# Mutating a nanobody against an Mrr-like N-terminal domain

The target is a restriction system protein Mrr-like N-terminal domain-containing protein from an Actinomycetes bacterium, possibly just one domain of it.

Target sequence: MTEKWPTSAELTEAFLRVLSRSGGSATVTELDLGVIEEIKLSTTLLAVKRSGNRGEIQYRLAWVRTKAKQNGLVTREADRNWKITDKGQAQVK

Starting nanobody: QVQLQESGGGLVQAGGSLRLSCAASGNSLTFYFGGWYRQAPGKERELVASIVRGRPPEYADSVKGRFTISRDNAKNTVYLQMNSLKPEDTAVYYCAAIIYFTGRSRNPDGSFQLYWGQGTQVTVSS

Co-folded model of the target and the binder:
Amino acid sequence: MTEKWPTSAELTEAFLRVLSRSGGSATVTELDLGVIEEIKLSTTLLAVKRSGNRGEIQYRLAWVRTKAKQNGLVTREADRNWKITDKGQAQVK
Amino acid sequence: QVQLQESGGGLVQAGGSLRLSCAASGNSLTFYFGGWYRQAPGKERELVASIVRGRPPEYADSVKGRFTISRDNAKNTVYLQMNSLKPEDTAVYYCAAIIYFTGRSRNPDGSFQLYWGQGTQVTVSS
């Protein structure tokens, strides 16, 4: 029944890879869909709702971005893009 | 704002066919994912068929060769063609979709929305 979610660490690694591969800057849409594709998230997990029209994966990826920003790995730009920092680039696996 | 409307359910004899439709209403929509799920009484909801952009269609083993999922992008509609229906296909069928908008996002946590329809009953009699 319940398929296991990728861990926060796995999502963070994918997030940084996707952002780096996108030239170090990307929109939230590009990042969310890019990570989903990078980890090949199952359609079972894609359909899990968090609240309202917010998917569980959307919720988890928002936390990944927030923590990455707090840890200095990324910044949120004025154009609403997310940008990788030098520290973040050094952690790309 | 966006609503998913399922239609096409009903009562059918075993061996028969039905086509379910899941239509999204709204402006400036882009689909990433569309899927059909079903839930019989006392059972967990299960994936029946799905279309994800960039991936081949996916089907539950119990429906392969009998059901076909398709999408009409011009109508913002996902279809489930159900052939050779069996009593064990009896369930409430739900549509789910991931839809995103181009342009400015009002959701600070992300850019896409996950919608579920209200469900349509399919009953297959012996």
């Amino acid at each position: 029944m319940t398929e296991k979610w990728p861990t926060s660490a796995e999502l963070t690694e994918a997030f940084l890879r996707v952002l780096s591969r996108s030239g170090g800057s990307a929109t939230v849409t590009e990042l969310d869909l890019g990570v989903i594709e990078e980890i090949k998230l199952s359609t079972t997990l894609l359909a899990v709702k968090r609240s309202g029209n917010r998917g569980e994966i959307q919720y988890r990826l928002a936390w990944v971005r927030t923590k990455a920003k707090q840890n200095g790995l990324v910044t949120r730009e004025a154009d609403r893009n997310w940008k990788i920092t030098d520290k973040g680039q050094a952690q790309v696996k | 704002q966006v609503q998913l409307q399922e239609s096409g359910g009903g009562l059918v004899q075993a061996g028969g066919s039905l086509r379910l439709s899941c239509a999204a209403s709204g402006n400036s929509l882009t689909f990433y994912f569309g899927g059909w799920y079903r839930q019989a009484p006392g059972k967990e909801r299960e994936l029946v068929a799905s279309i994800v952009r960039g991936r081949p269609p996916e089907y539950a083993d119990s429906v392969k060769g009998r059901f076909t999922i398709s999408r009409d992008n011009a109508k913002n509609t996902v279809y489930l063609q159900m052939n050779s229906l069996k009593p064990e296909d009896t369930a409430v069928y739900y549509c789910a979709a991931i839809i995103y908008f181009t342009g400015r996002s009002r959701n600070p946590d992300g850019s896409f929305q996950l919608y579920w329809g209200q469900g349509t009953q399919v009953t297959v009699s012996s």

Residues are numbered sequentially along each chain, not by an antibody scheme. All structures and effects here are computed predictions, not measurements.

In the starting design, CDR1 residues Y32 and F33 rest on helical parts of the target, Y32 on L33 and I36 and F33 on T43 and A47. CDR2 and framework side chains hydrogen-bond to target L41, T43 and A47. CDR3 stretches from target V28 and T29 to the loop holding K49, N53 and G55. Each step mutates the template, the best design so far, and is compared with it.

## Step 1: F33E and S50T

With F33E in CDR1 and S50T in CDR2, the nanobody is predicted to bind far worse. In the template, F33 lies against target T43 and A47, and S50 touches T43. The variant has no reliable pose, so its contacts cannot be read. Burying a carboxylate in place of a ring could be costly, but the two mutations are not separated.

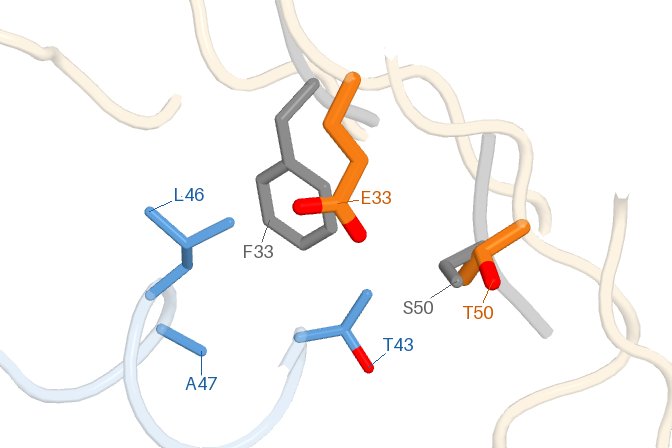
F33E and S50T beside target T43, L46 and A47, with old side chains gray, new ones orange and target residues blue. Throughout, dashed lines are the polar contacts of just the one model drawn; only those that persist from model to model count as bonds in the text.

## Step 2: G110D

G110D in CDR3 leaves predicted binding about the same. The glycine only grazes target V28 and Q58, and the aspartate finds no lasting partner. Binder Y32 gains a hydrogen bond to target E37, with no net benefit. The template stays.

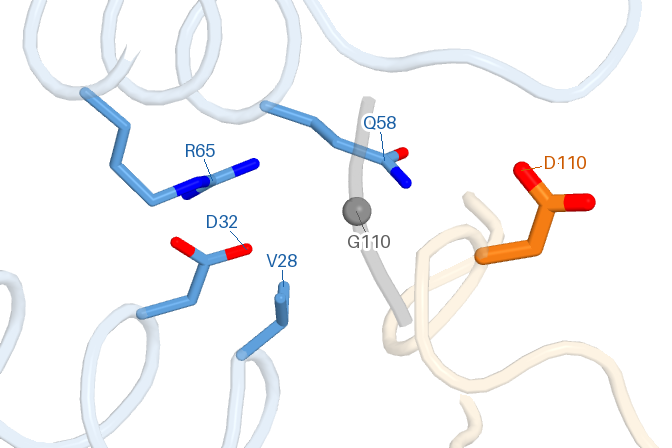
G110D with target V28, D32, Q58 and R65.

## Step 3: Y32F

The Y32F variant is predicted to bind better. The ring keeps its place on target L33 and I36 and now also meets E37, while binder R53 gains a salt bridge to E37. Removing the hydroxyl may suit this largely nonpolar patch and leave the glutamate available to the arginine. Y32F enters the template.

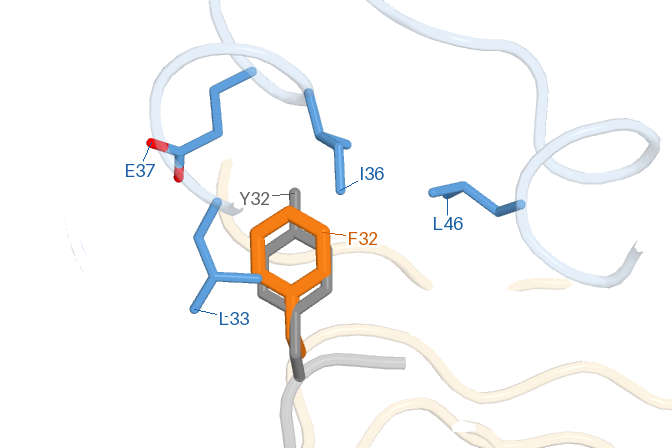
Y32F with target L33, I36, E37 and L46.

## Step 4: Y100F and R106S

Together, Y100F and R106S in CDR3 are predicted to bind worse. F100 covers target T29 and L33 just as the tyrosine does. R106 lies against target R80 despite their like charges, and serine gives up that contact. Either the missing hydroxyl or the lost packing could be responsible.

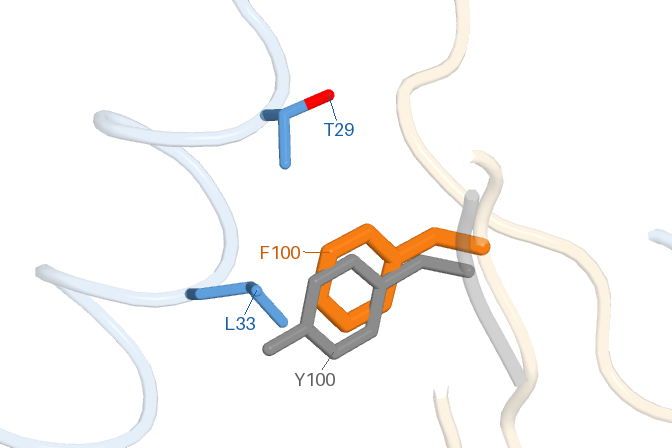
Y100F with target T29 and L33.

## Step 5: R55M

R55M in CDR2 is predicted to bind far worse. The arginine runs along target K40 and hydrogen-bonds to the backbone of L41. Methionine has no side-chain donor and only brushes K40. Binder F33 and W116 also lose hold of target A47, and a new backbone hydrogen bond from binder P108 to target R80 does not compensate. The arginine seems to help seat this whole side of the interface.

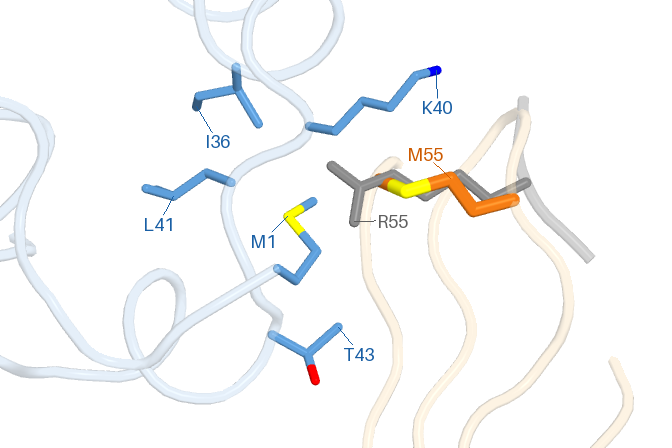
R55M with target M1, I36, K40, L41 and T43.

## Step 6: F33N and D109S

Combining F33N with D109S in CDR3 gives a design predicted to bind far worse. F33 spans target T43, L46 and A47, whereas asparagine scarcely reaches L46. Position 109 is marginal as either residue, though binder S111 loses a hydrogen bond to target D32. The missing ring is the likelier cause, but this pair cannot establish that.

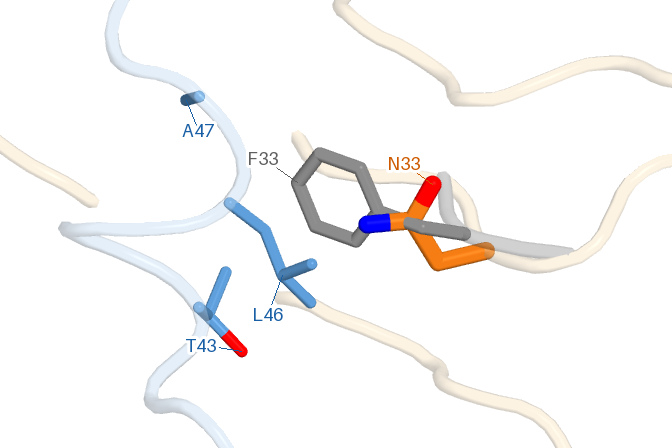
F33N with target T43, L46 and A47.

## Step 7: L114F

With L114F in CDR3, the design is predicted to bind worse. Leucine fits against target A47, K49 and G55, and its backbone pairs with that of N53. Phenylalanine sits on L46 and A47 instead, without the backbone bond. Binder F33 and Y37 come off target A47, and Y37 loses its bond to T43. The ring appears to fit poorly enough to shift its neighbours.

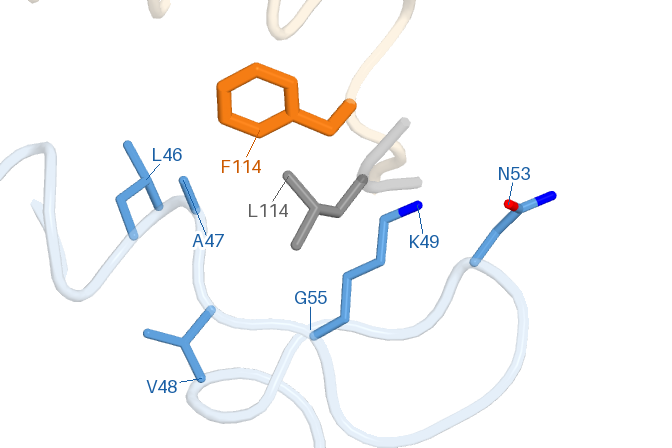
L114F with target L46, A47, V48, K49, N53 and G55.

## Step 8: R55N and I98L

R55N paired with I98L in CDR3 is predicted to bind far worse. The short asparagine keeps neither the packing on target K40 nor the bond to L41. L98 mostly withdraws from target L46, which isoleucine contacts, and binder S111 loses its bond to target D32. The result agrees with step 5 on the arginine's value, although I98L may contribute.

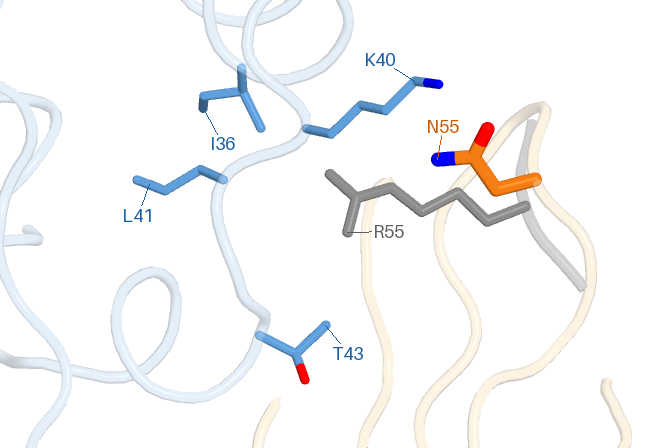
R55N with target I36, K40, L41 and T43.

## Step 9: L114R

The nanobody carrying L114R is predicted to bind worse. Arginine only skims target L46 and A47, abandoning leucine's contacts with K49, N53 and G55. Binder F33 slips off target T43 and A47, and Y37 again loses its bond to T43. A long, charged chain seems a poor substitute for a compact hydrophobic one here.

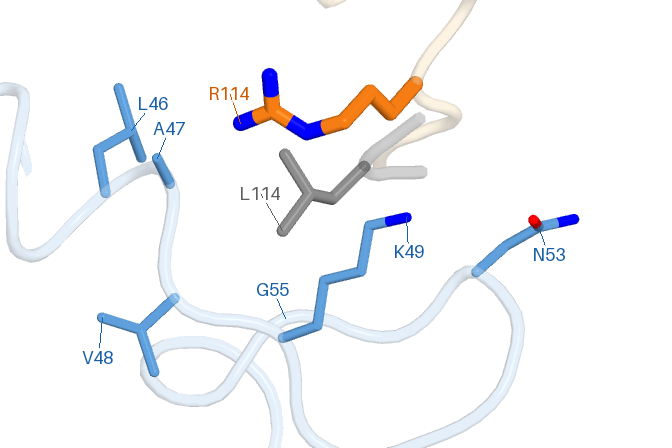
L114R with target L46, A47, V48, K49, N53 and G55.

## Step 10: R53H

R53H in CDR2 is predicted to bind worse. The salt bridge to target E37 disappears, and histidine makes no steady contact in its place. Being shorter and mostly neutral, it probably lacks both the reach and the charge.

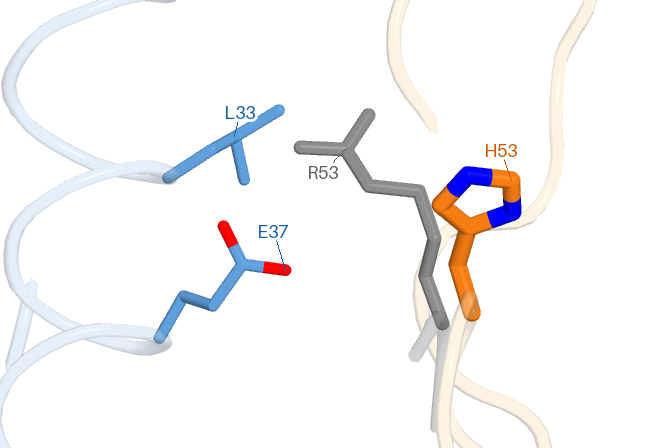
R53H with target L33 and E37.

## Step 11: L114N

With L114N, the design is predicted to bind far worse. Asparagine keeps the backbone pairing with target N53 and adds a side-chain hydrogen bond to it, but leaves A47, K49 and G55. Binder F33 and Y37 are dislodged as in step 7, while P108 and D109 gain contacts with target R80. Extra polar bonds apparently cannot replace leucine's fit.

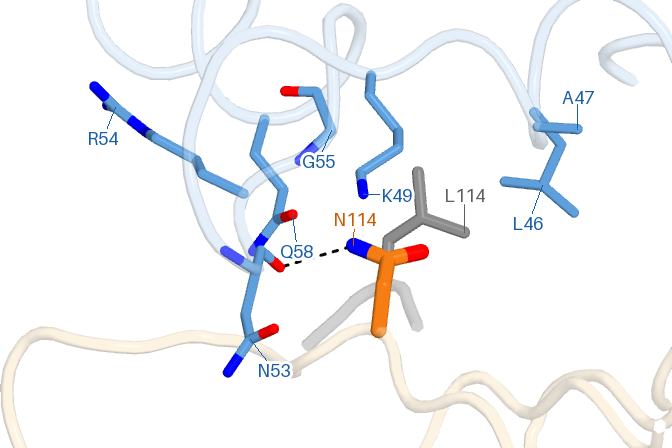
L114N with target L46, A47, K49, N53, R54, G55 and Q58.

## Step 12: F112P

F112P in CDR3 is predicted to bind better. Phenylalanine lies on target D32, L33, I36 and Q58, while proline sits on T29, D32 and L33 and keeps the backbone hydrogen bond to Q58. Binder S111 loses a backbone bond to target T29. The contacts alone do not explain the gain, though proline may stiffen the loop in a useful shape. F112P joins the template.

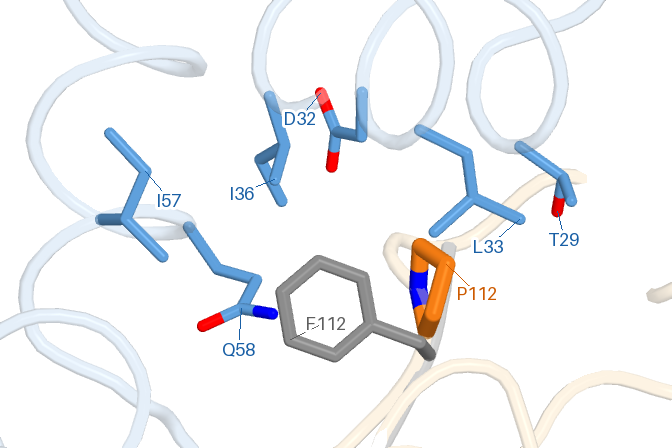
F112P with target T29, D32, L33, I36, I57 and Q58.

## Step 13: F33N

On its own, F33N is predicted to bind far worse. The template's ring covers target T43, L46 and A47, and without it no dependable pose emerges. This mutation alone is enough for a large loss, suggesting that the patch needs a bulky nonpolar partner.

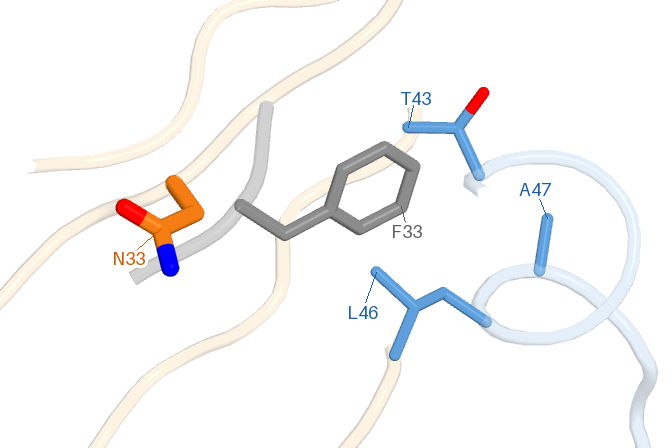
F33N, laid onto the earlier design's pose, with target T43, L46 and A47.

## Step 14: D109W and Y115H

The CDR3 pair D109W and Y115H is predicted to bind better. D109 rests on target R80, but tryptophan has no steady contact, and H115 touches target N53 more lightly than tyrosine does. Hydrogen bonds from binder G110 to target T29 and binder S111 to target D32 also vanish. These contacts do not account for the improvement, and neither mutation can be credited alone. Both go into the template.

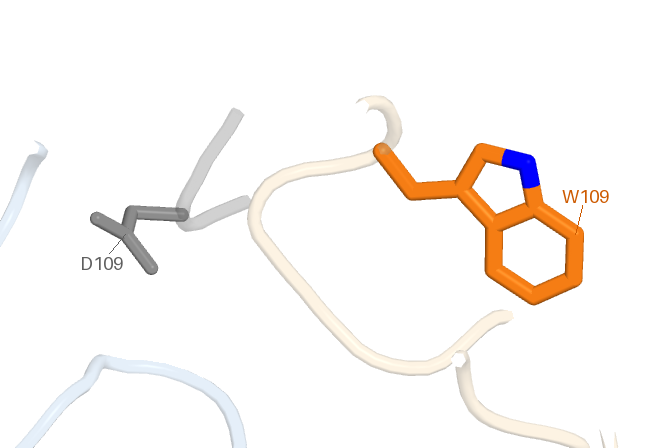
D109W, with the old binder laid onto the new pose and no target residue close enough to draw.

## Step 15: F32R

With F32R, the nanobody is predicted to bind far worse. Phenylalanine covers target L33, I36 and E37, while the arginine variant yields no trustworthy pose. Despite the nearby glutamate, this position seems to need a ring against the hydrophobic side chains more than a positive charge.

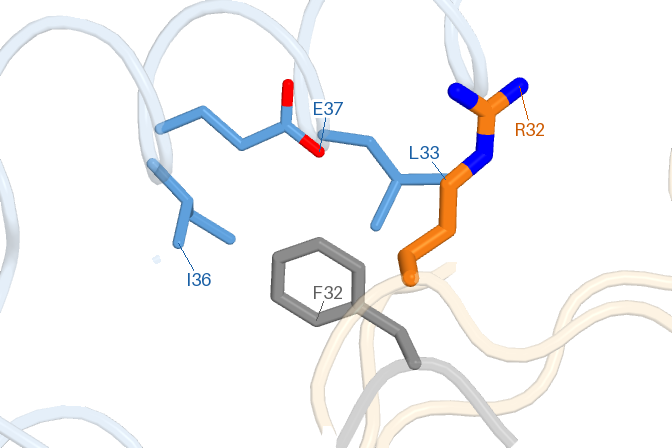
F32R with target L33, I36 and E37.

## Step 16: Q113Y

The Q113Y variant in CDR3 is predicted to bind worse. Both side chains lie against target N53, and binder G110 regains its backbone bond to target T29. The contacts offer no clear reason for the decline.

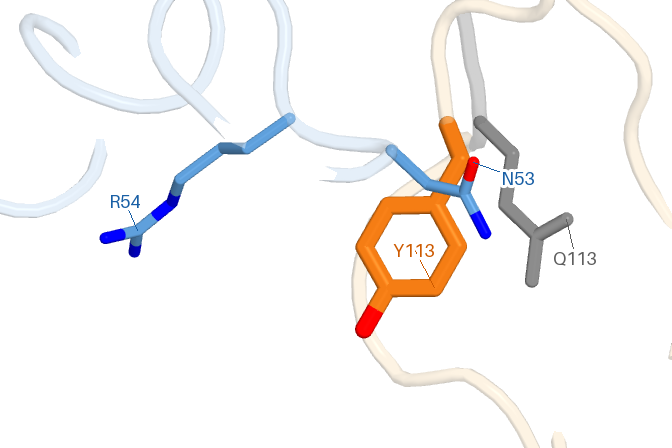
Q113Y with target N53 and R54.

## Step 17: Y100K

Y100K is predicted to bind far worse. Tyrosine covers target T29 and L33, lysine keeps only L33, and binder N107 loses its hydrogen bond to T29. Gains by binder S50, W109 and S111, with target T43, R80 and D32 respectively, do not make up for it. A flexible, charged chain probably covers this helix less well than tyrosine.

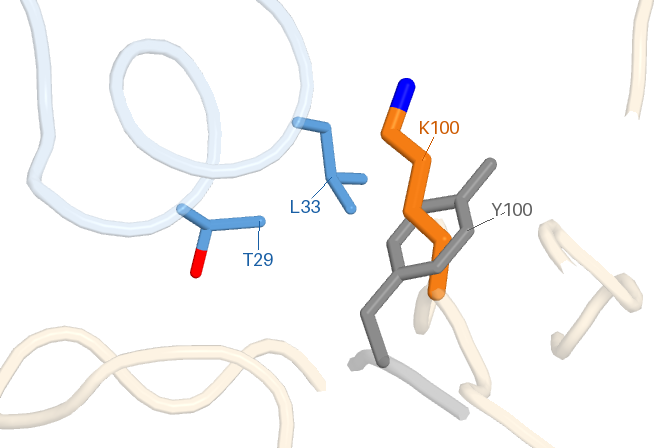
Y100K with target T29 and L33.

## Step 18: R106T

Predicted binding is essentially unchanged by R106T. Threonine leaves target R80 and just grazes T27, so lost packing may be offset by relief from like charges. Target T29 trades its hydrogen bond with binder N107 for one with G110. This tolerance hints that Y100F mattered in step 4, though that variant had serine at 106 and an earlier template. R106 stays.

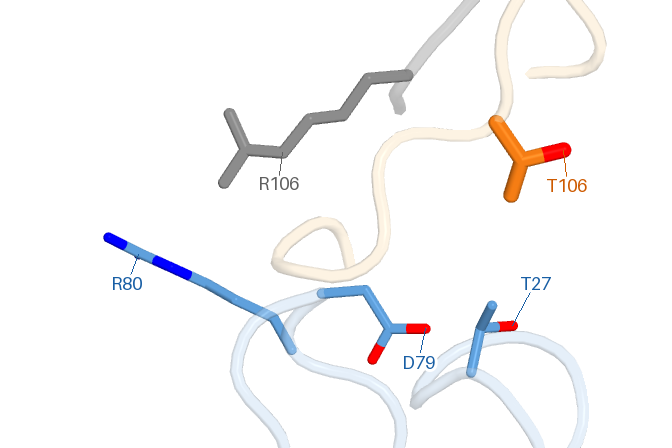
R106T with target T27, D79 and R80.

## The resulting design

The best design is the template from step 14, carrying Y32F, D109W, F112P and Y115H. It is predicted to bind far better than the start, with a confidently modelled interface.

Final nanobody: QVQLQESGGGLVQAGGSLRLSCAASGNSLTFFFGGWYRQAPGKERELVASIVRGRPPEYADSVKGRFTISRDNAKNTVYLQMNSLKPEDTAVYYCAAIIYFTGRSRNPWGSPQLHWGQGTQVTVSS

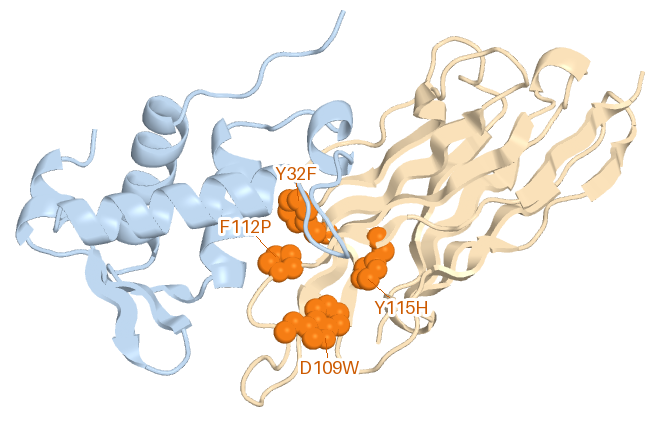
The whole final complex, with the target pale blue, the binder pale orange and side chains that differ from the start as orange spheres.

## What this target wants

The predictions favor aromatic cover on the target's helices: binder F32 on L33 and I36, F33 on T43, L46 and A47, and Y100 on T29 and L33. They disfavor charge at 32 and 100, and a small polar residue at 33.

At binder 114 they favor leucine, fitted against target A47, K49 and G55. Aromatic, charged and polar replacements all disturb neighbouring contacts.

The favored polar anchors are long arginines, binder R53 for target E37 and binder R55 for the backbone of target L41. Binder Y37, E58 and W116 add hydrogen bonds at target T43 and A47, but remain untested.

Within CDR3, the predictions prefer proline to phenylalanine at 112 and glutamine to tyrosine at 113, and support W109 with H115 only as a pair. Positions 106 and 110 each tolerate the single substitution tried. Above all, they argue against trading close nonpolar packing for extra hydrogen bonds.